Engineer: The target is a DUF4334 domain-containing protein from Actinomycetes, or possibly one domain of it: MNHHDQVEKLLAAESVDPRELDELWAALPVVHIDELSGRWRGRGFRTGHRTEQLLEKTRWYGKTFGSCFDVQPLVCRGEDGELFSDVKGGKGVASLWMVEFRGEVTATMVYDGMPVFDHFKRVGPDTLIGVMNGKGVLDNGEHYWFALDRDTE

The starting design is a 66-residue minibinder: MSYKDENGYELDLSLKRKIVTFWKADEYGNSKSVRMPVDPNDVKTMEDVKKAFAEVFEKYKKEFLQ

Co-folded model of the target and the binder:
């Protein structure tokens, strides 16, 4: 099973053991910040992390990578059905950096107003896996995991 | 729907997932949480949420105070 099919299987599962995501992460290639541009749709893995309900409550849609210093991490769908960047909820916007995580240097999104970092690895040409890191990000000792799919619209 | 008391304990309801999540962050911002199934028809108002909070708090408070 290729990595894209594995990610789709895990995203479809009602419950995911974070250890499966750790193993998947270790097997994936790093990604450079230059490869991150445009609008990407987010989907969370169901590991039981409390962030899952927060993102549902705020109707999180995904992220937009405008430039390395202009990243909209919390593109959300409003009650009118339109997409907007929740700058207030994110306490600003975000930026992209090459950062070491788990012994590998990879593209990482850093929130401007919070000590929160999303590390990315490549699942395929149009799919990334992300893991939320930072200060105060653990729930029951686990990180939050998600996938991003390139949005062609 | 959510309710948060003065000591930072919070109960969050997800109608889509049919669960409530009871949680609190520690001094470093990391959290401990428990999830419980809920019948959405039993929790329709903020009064229902506050009642559920009181019951869950009494059941789990020792796990969070240690």
């Amino acid at each position: 099973m290729n990595h894209h099919d594995q990610v789709e299987k895990l995203l479809a599962a009602e419950s995911v053991d974070p250890r499966e995501l750790d193993e998947l992460w270790a097997a994936l290639p790093v990604v450079h910040i230059d490869e991150l541009s445009g609008r990407w749709r987010g989907r969370g893995f169901r590991t039981g992390h409390r962030t899952e309900q927060l993102l549902e409550k705020t109707r999180w849609y995904g992220k937009t990578f405008g430039s390395c210093f202009d990243v909209q991490p919390l593109v959300c769908r409003g009650e009118d059905g339109e997409l907007f960047s929740d700058v207030k909820g994110g306490k600003g916007v975000a930026s992209l950096w090459m950062v070491e995580f788990r012994g590998e240097v990879t593209a990482t999104m850093v929130y401007d107003g919070m000590p929160v970092f999303d590390h990315f690895k490549r699942v395929g040409p149009d799919t990334l896996i992300g893991v939320m890191n930072g200060k105060g990000v653990l729930d029951n000792g686990e990180h939050y995991w998600f996938a991003l799919d390139r949005d062609t619209e | 729907m959510s309710y948060k008391d003065e000591n930072g304990y919070e109960l969050d309801l997800s109608l889509k997932r049919k669960i409530v999540t009871f949680w609190k962050a520690d001094e470093y911002g990391n959290s401990k949480s428990v999830r419980m199934p809920v019948d959405p028809n039993d929790v329709k108002t903020m009064e229902d949420v506050k009642k559920a909070f009181a019951e869950v708090f009494e059941k789990y408070k020792k796990e969070f105070l240690q």

How does it sit on the target?

Analyst: Every structure and binding effect here is computed rather than measured. The binder's fourth strand pairs with a target loop, where binder N30, S31 and S33 meet target G136 to N140. Beside it, binder S31 and W23 rest against target R50, and binder R35 against target G48. Along a target helix, binder S14, K16, R17 and T21 meet target E52, Q53 and E56.

Engineer: What is your verdict on S2→Q: a help, a hindrance, or neither for binding?

Analyst: Neither, by the prediction, so the starting design remains the current lead. In the binder's first strand, serine only grazes target K57, while the longer glutamine hydrogen-bonds to it. A bond between such flexible side chains may be worth little.

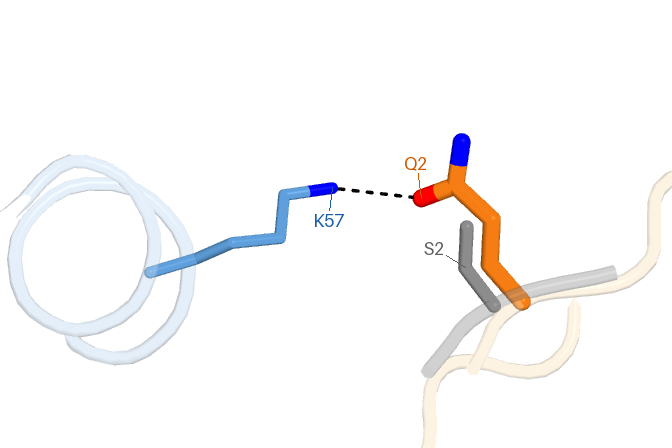
Binder S2→Q beside target K57, with the old side chain gray, the new one orange and the target blue. Here and below, any dashes link polar atoms that lie close in one sampled model; the description keeps to bonds found in a majority of the models.

Engineer: Should the S33→Q variant bind worse than the current lead?

Analyst: Yes, it is predicted to bind worse, so S33 stays. This fourth-strand serine hydrogen-bonds to target D139 and N140, and its backbone also bonds to N140. The glutamine variant cannot be placed reliably, so I can only infer that a longer side chain fits poorly.

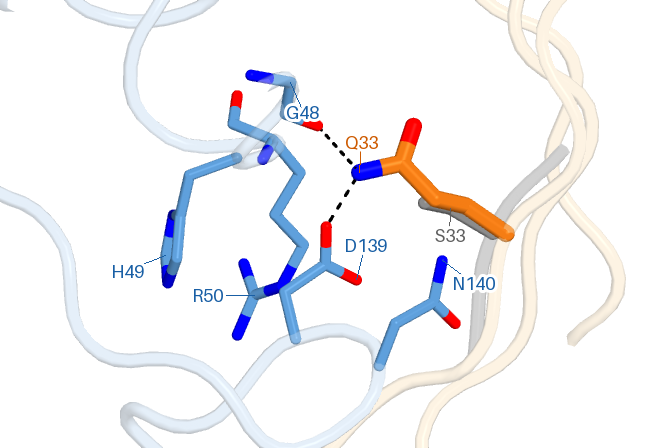
Binder S33→Q with target G48, H49, R50, D139 and N140.

Engineer: Is the effect of K16→S on affinity positive, negative, or null?

Analyst: Null, as modelled, and the lead is unchanged. The lysine, in a binder loop, leans on target E56. Serine hydrogen-bonds to it instead, while binder R17 stops packing against target E52. The gain and losses may cancel.

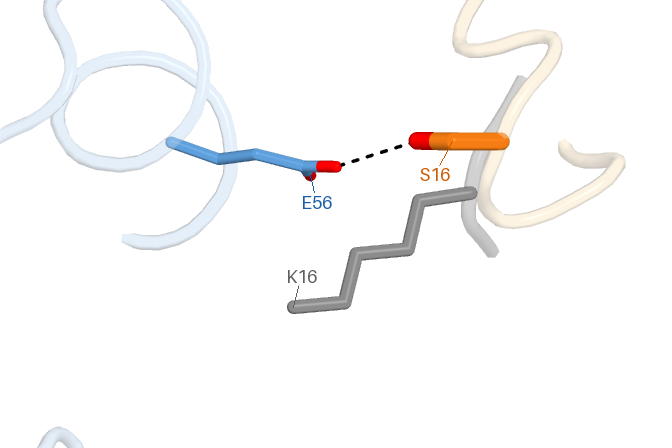
Binder K16→S with target E56.

Engineer: Does S31→K undermine what the current lead does well?

Analyst: Yes, predicted binding is far worse, and the mutation is dropped. Binder S31 hydrogen-bonds to target R50 and D139 while its backbone pairs with target L138 and N140. With lysine, no dependable arrangement emerges. A long, positive side chain probably crowds this junction and may repel target R50.

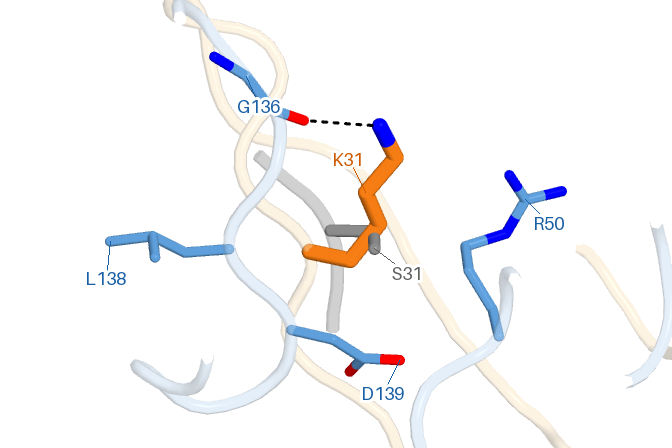
Binder S31→K with target R50, G136, L138 and D139.

Engineer: Is Y28→F favourable or unfavourable for binding?

Analyst: Neither; it looks neutral in the prediction, and Y28 stays. Either ring, in this binder loop, only skims target K135 and G136, so tyrosine's hydroxyl appears to contribute little.

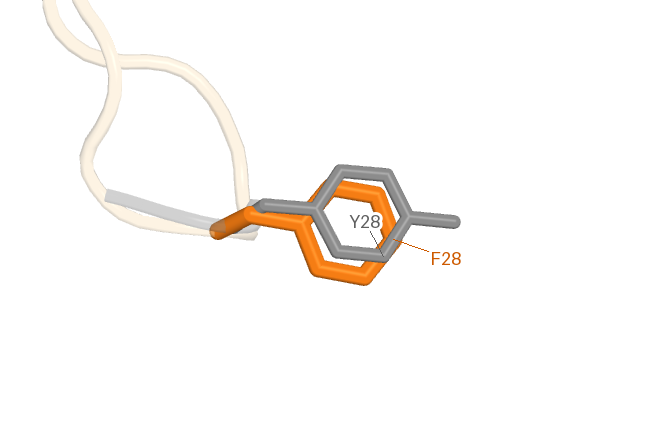
Binder Y28→F, with no target residue close enough to draw.

Engineer: Is S31→V a help, a hindrance, or neither?

Analyst: A large predicted hindrance, so serine stays. Valine has no hydroxyl to bond with target R50 and D139, and the variant's placement is uncertain. Since even a fairly small, uncharged replacement fares badly, this position probably depends on serine's polarity as well as its size.

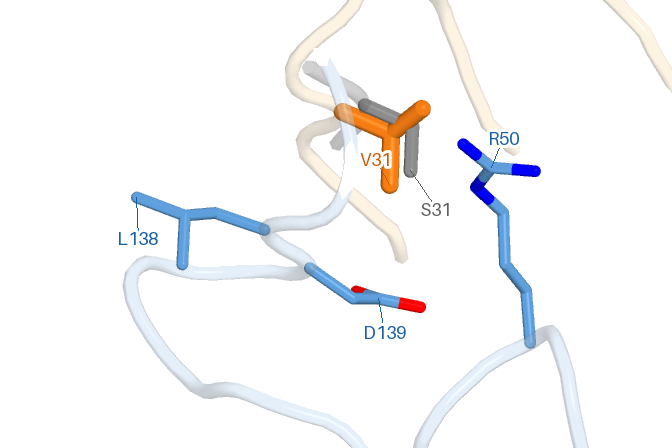
Binder S31→V with target R50, L138 and D139.

Engineer: Should Y28→D bind worse than the current lead?

Analyst: No, it is expected to bind about the same, and it is not adopted. Aspartate, like tyrosine, hardly reaches target K135 and G136. An opposite charge near that lysine yields no salt bridge here.

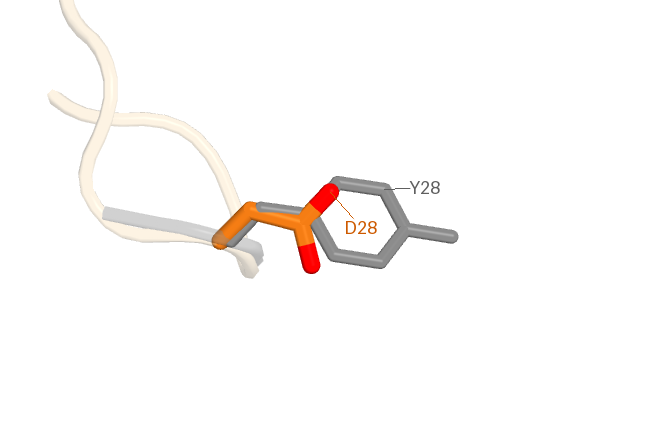
Binder Y28→D, with no target residue near enough to show.

Engineer: Is the effect of L13→V positive, negative, or null?

Analyst: Positive for predicted affinity, and this variant becomes the current lead. Leucine, in the second strand, only brushes target Q53; with valine, the backbone hydrogen-bonds to it. Binder R35 also gains a salt bridge to target E52, while binder R17 loses its packing there. Valine favours strand conformations, so it may help by adjusting how the sheet sits.

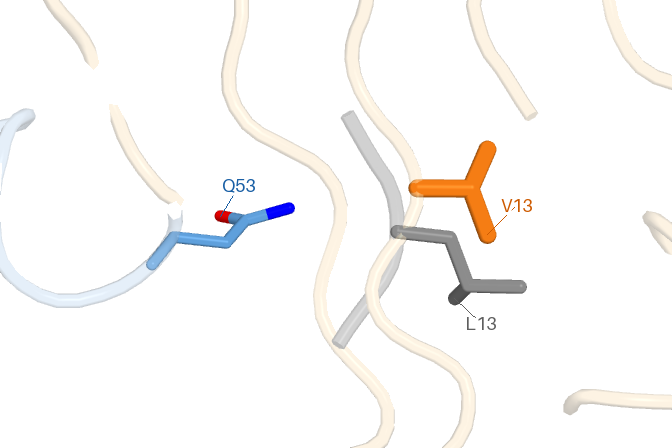
Binder L13→V with target Q53.

Engineer: Does T21→I undermine that lead?

Analyst: No, it is predicted to build on it, and I21 joins V13 in the lead. In the third strand, threonine's hydrogen bond to target Q53 gives way to isoleucine's packing. Binder S14 stops packing against that glutamine, and binder S31 loses a bond to the backbone of target L138. Nonpolar contact with the glutamine's carbon chain seems to outweigh these losses.

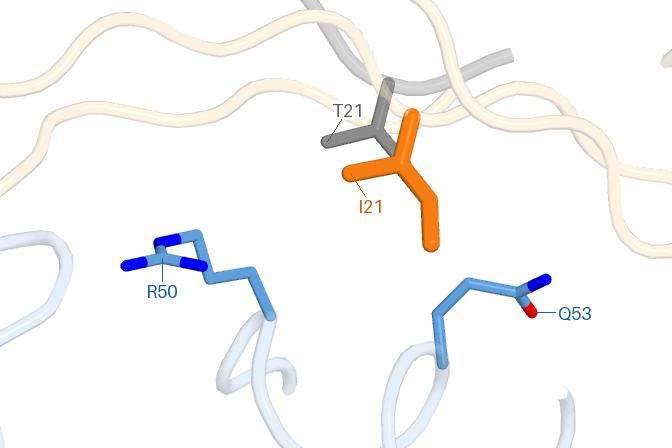
Binder T21→I with target R50 and Q53.

Engineer: State whether K32→L is favourable or unfavourable.

Analyst: Unfavourable, as computed, so K32 stays. Both side chains, in the fourth strand, make only glancing contact with target D139 and N140. However, binder V13 loses its backbone bond to target Q53, and binder K16 its packing against target E56, which suggests an indirect effect.

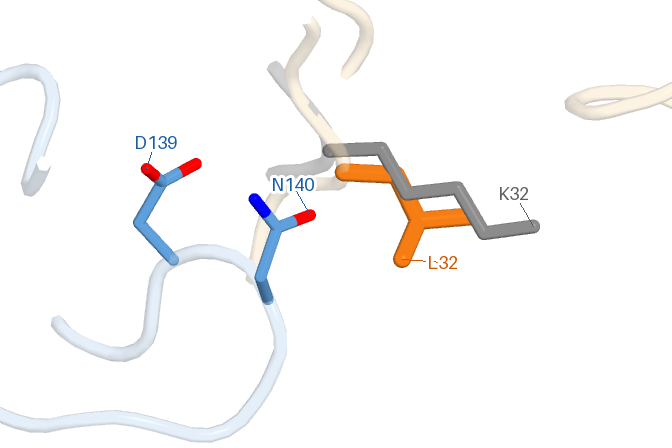
Binder K32→L with target D139 and N140.

Engineer: What about F64→H: help, hindrance, or neither?

Analyst: A predicted help, and H64 is carried forward. Phenylalanine, in the binder's helix, has no consistent target contact, and histidine only just reaches target N140. Elsewhere, binder D12 gains a hydrogen bond to target Q53. A small shift in seating could be responsible; the histidine's own contact hardly explains the gain.

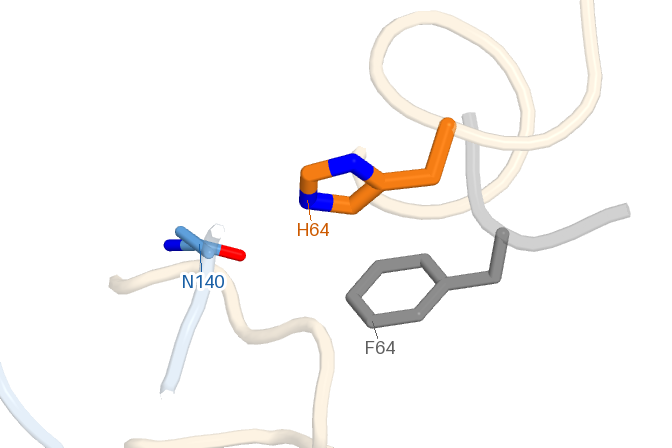
Binder F64→H with target N140, the old binder laid onto the new pose.

Engineer: Should S33→K bind worse than the current lead?

Analyst: Yes, far worse in the prediction, so it is set aside. Serine bonds to target D139 and N140, whereas the lysine variant has no trustworthy placement. Lysine might seem a good partner for aspartate, but together with glutamine's result, this suggests too little room for long side chains.

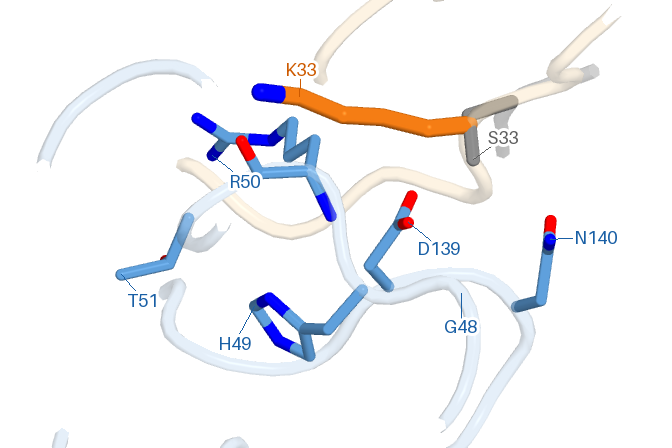
Binder S33→K laid onto the earlier pose, with target G48 to T51, D139 and N140.

Engineer: Is the effect of N30→Q positive, negative, or null?

Analyst: Strongly negative for modelled affinity, so N30 stays. Glutamine still lies against target G136 and L138 and bonds to the L138 backbone, but loses asparagine's bond to the backbone of target V137. Binder D12 also loses its bond to target Q53. The extra methylene probably carries the amide past its best position.

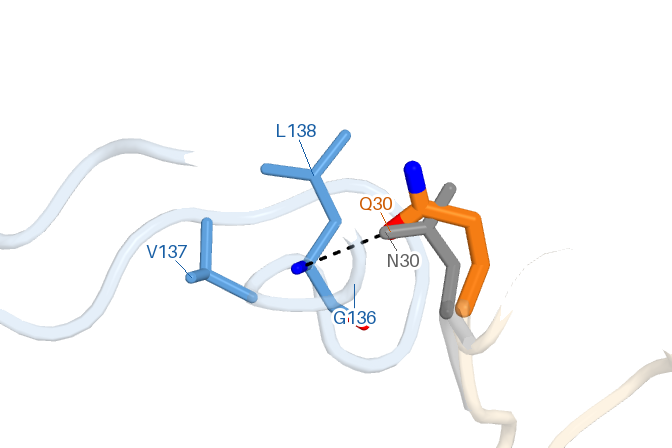
Binder N30→Q with target G136, V137 and L138.

Engineer: Does W23→R undermine the current lead?

Analyst: Yes, it is predicted to undermine it severely, and it is dropped. Both third-strand residues rest against target R50, but binder D12 loses its bond to target Q53. Tryptophan offers arginine a broad aromatic face, and the mutation probably trades that attraction for repulsion between like charges.

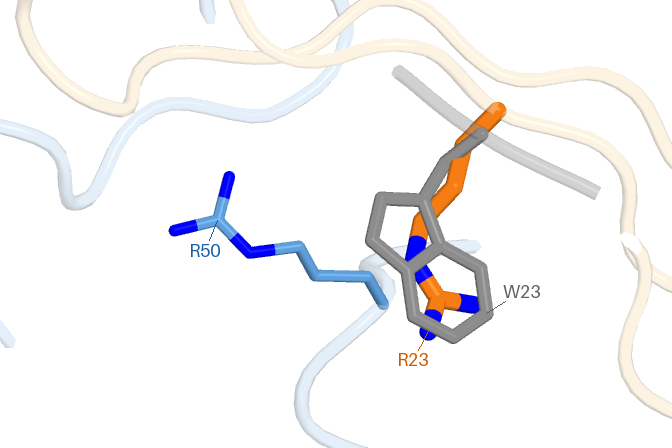
Binder W23→R with target R50.

Engineer: Is S14→T favourable or unfavourable?

Analyst: Unfavourable for predicted binding, so S14 stays. In the current lead, this second-strand serine hydrogen-bonds to target Q53 and E56; threonine merely packs against Q53. Its added methyl may turn the hydroxyl away. Binder D12 gains a backbone bond to target Q53 and binder I21 gains contact with target R50, apparently without compensating.

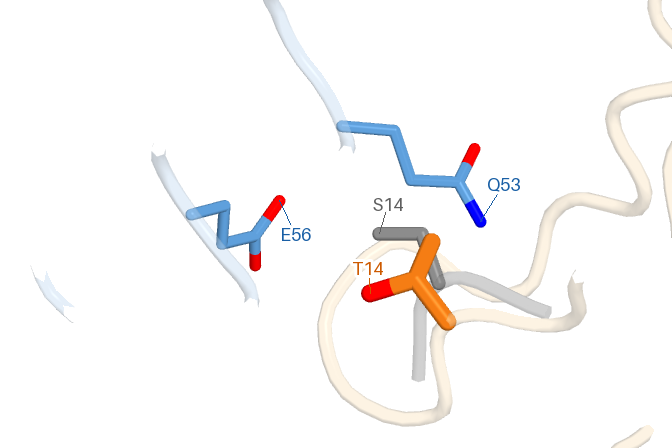
Binder S14→T with target Q53 and E56.

Engineer: Does D12→V help, hinder, or do neither?

Analyst: It is expected to hinder, and it is not kept. The second-strand aspartate packs against and hydrogen-bonds to target Q53, and forms a salt bridge with target K57. Valine retains only the packing, and binder S14 loses its bond to target E56. This spot seems to need polar partners.

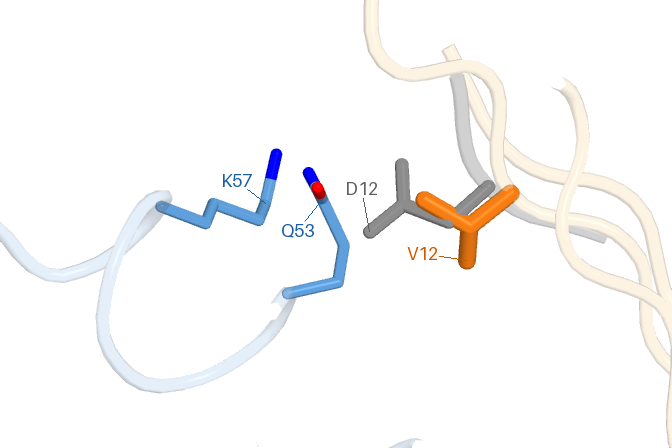
Binder D12→V with target Q53 and K57.

Engineer: Should W23→Q bind worse than the current lead?

Analyst: Yes, computed binding is far worse, so W23 stays. Glutamine still lies against target R50, as tryptophan does. Because it is neutral, repulsion cannot explain both replacements at this position. Their likelier shared cost is losing the large aromatic ring.

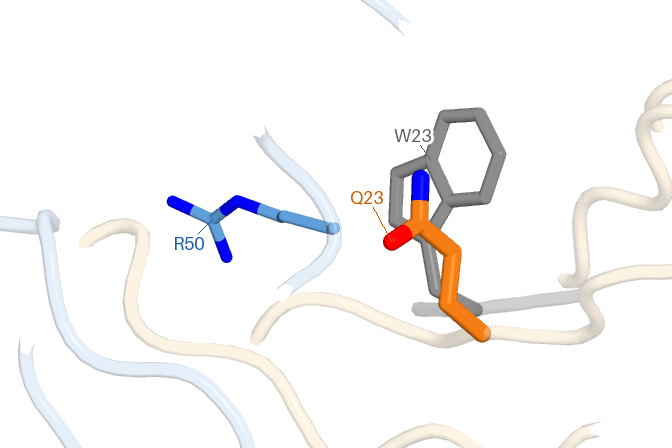
Binder W23→Q with target R50.

Engineer: Is the effect of G29→T positive, negative, or null?

Analyst: Strongly negative in the prediction, so glycine stays. This fourth-strand glycine lightly touches target R50 and G136; threonine brushes only G136. Binder S33 loses a hydrogen bond to target N140, while binder R35 gains one to the backbone of target G48. These changes scarcely explain so large a drop. Glycine may permit a backbone shape that threonine resists.

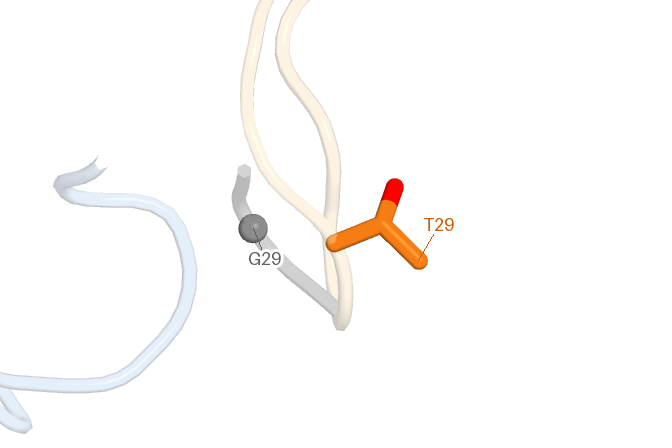
Binder G29→T, the old binder laid onto the new pose, with no target residue close enough to draw.

Engineer: Does R35→L undermine the current lead?

Analyst: No, it keeps pace in predicted binding, and the lead is unchanged. The fourth-strand arginine rests on target G48 and forms a salt bridge with target E52; leucine only grazes G48. Binder R17 also loses its salt bridge to target E56. These charge pairs seem to add little, perhaps because water competes for them.

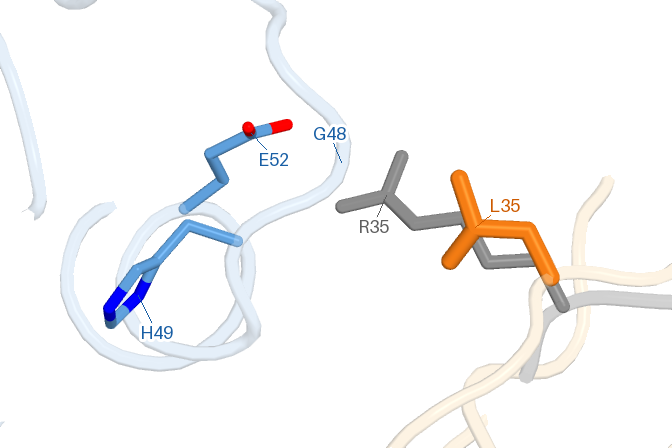
Binder R35→L with target G48, H49 and E52.

Engineer: Which design comes out best overall?

Analyst: The one carrying L13→V, T21→I and F64→H. It is predicted to bind far better than the start, with a confidently modelled interface: MSYKDENGYELDVSLKRKIVIFWKADEYGNSKSVRMPVDPNDVKTMEDVKKAFAEVFEKYKKEHLQ

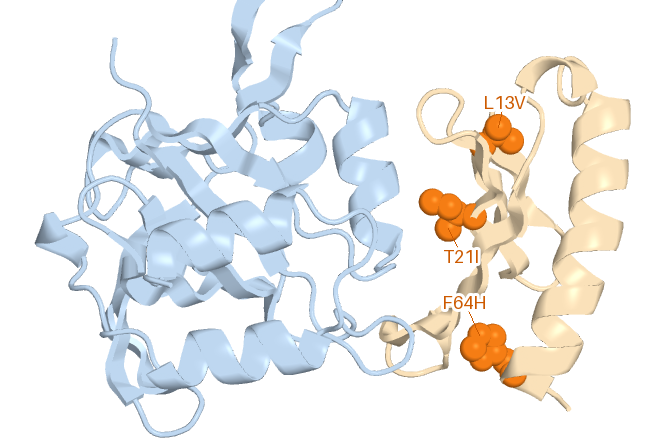
The final complex, target pale blue and binder pale orange, with side chains that differ from the start as orange spheres.

Engineer: So what does this target want from a binder?

Analyst: The predictions favour short, polar side chains against the target's G136 to N140 loop: binder N30, S31 and S33, preceded by glycine at 29. They favour tryptophan at binder position 23 against target R50. Around target Q53, E56 and K57, they favour binder D12 and S14 for polar bonds, isoleucine at 21 for packing, and valine at 13, whose backbone makes the contact. Binder H64 and K32 are also preferred, probably for indirect reasons.

They argue against lengthening binder residues 30, 31 or 33, putting branched side chains at 14, 29 or 31, removing the ring at 23, or making 12 or 32 nonpolar. Binder positions 2, 16, 28 and 35 tolerate the replacements tried, with no predicted gain.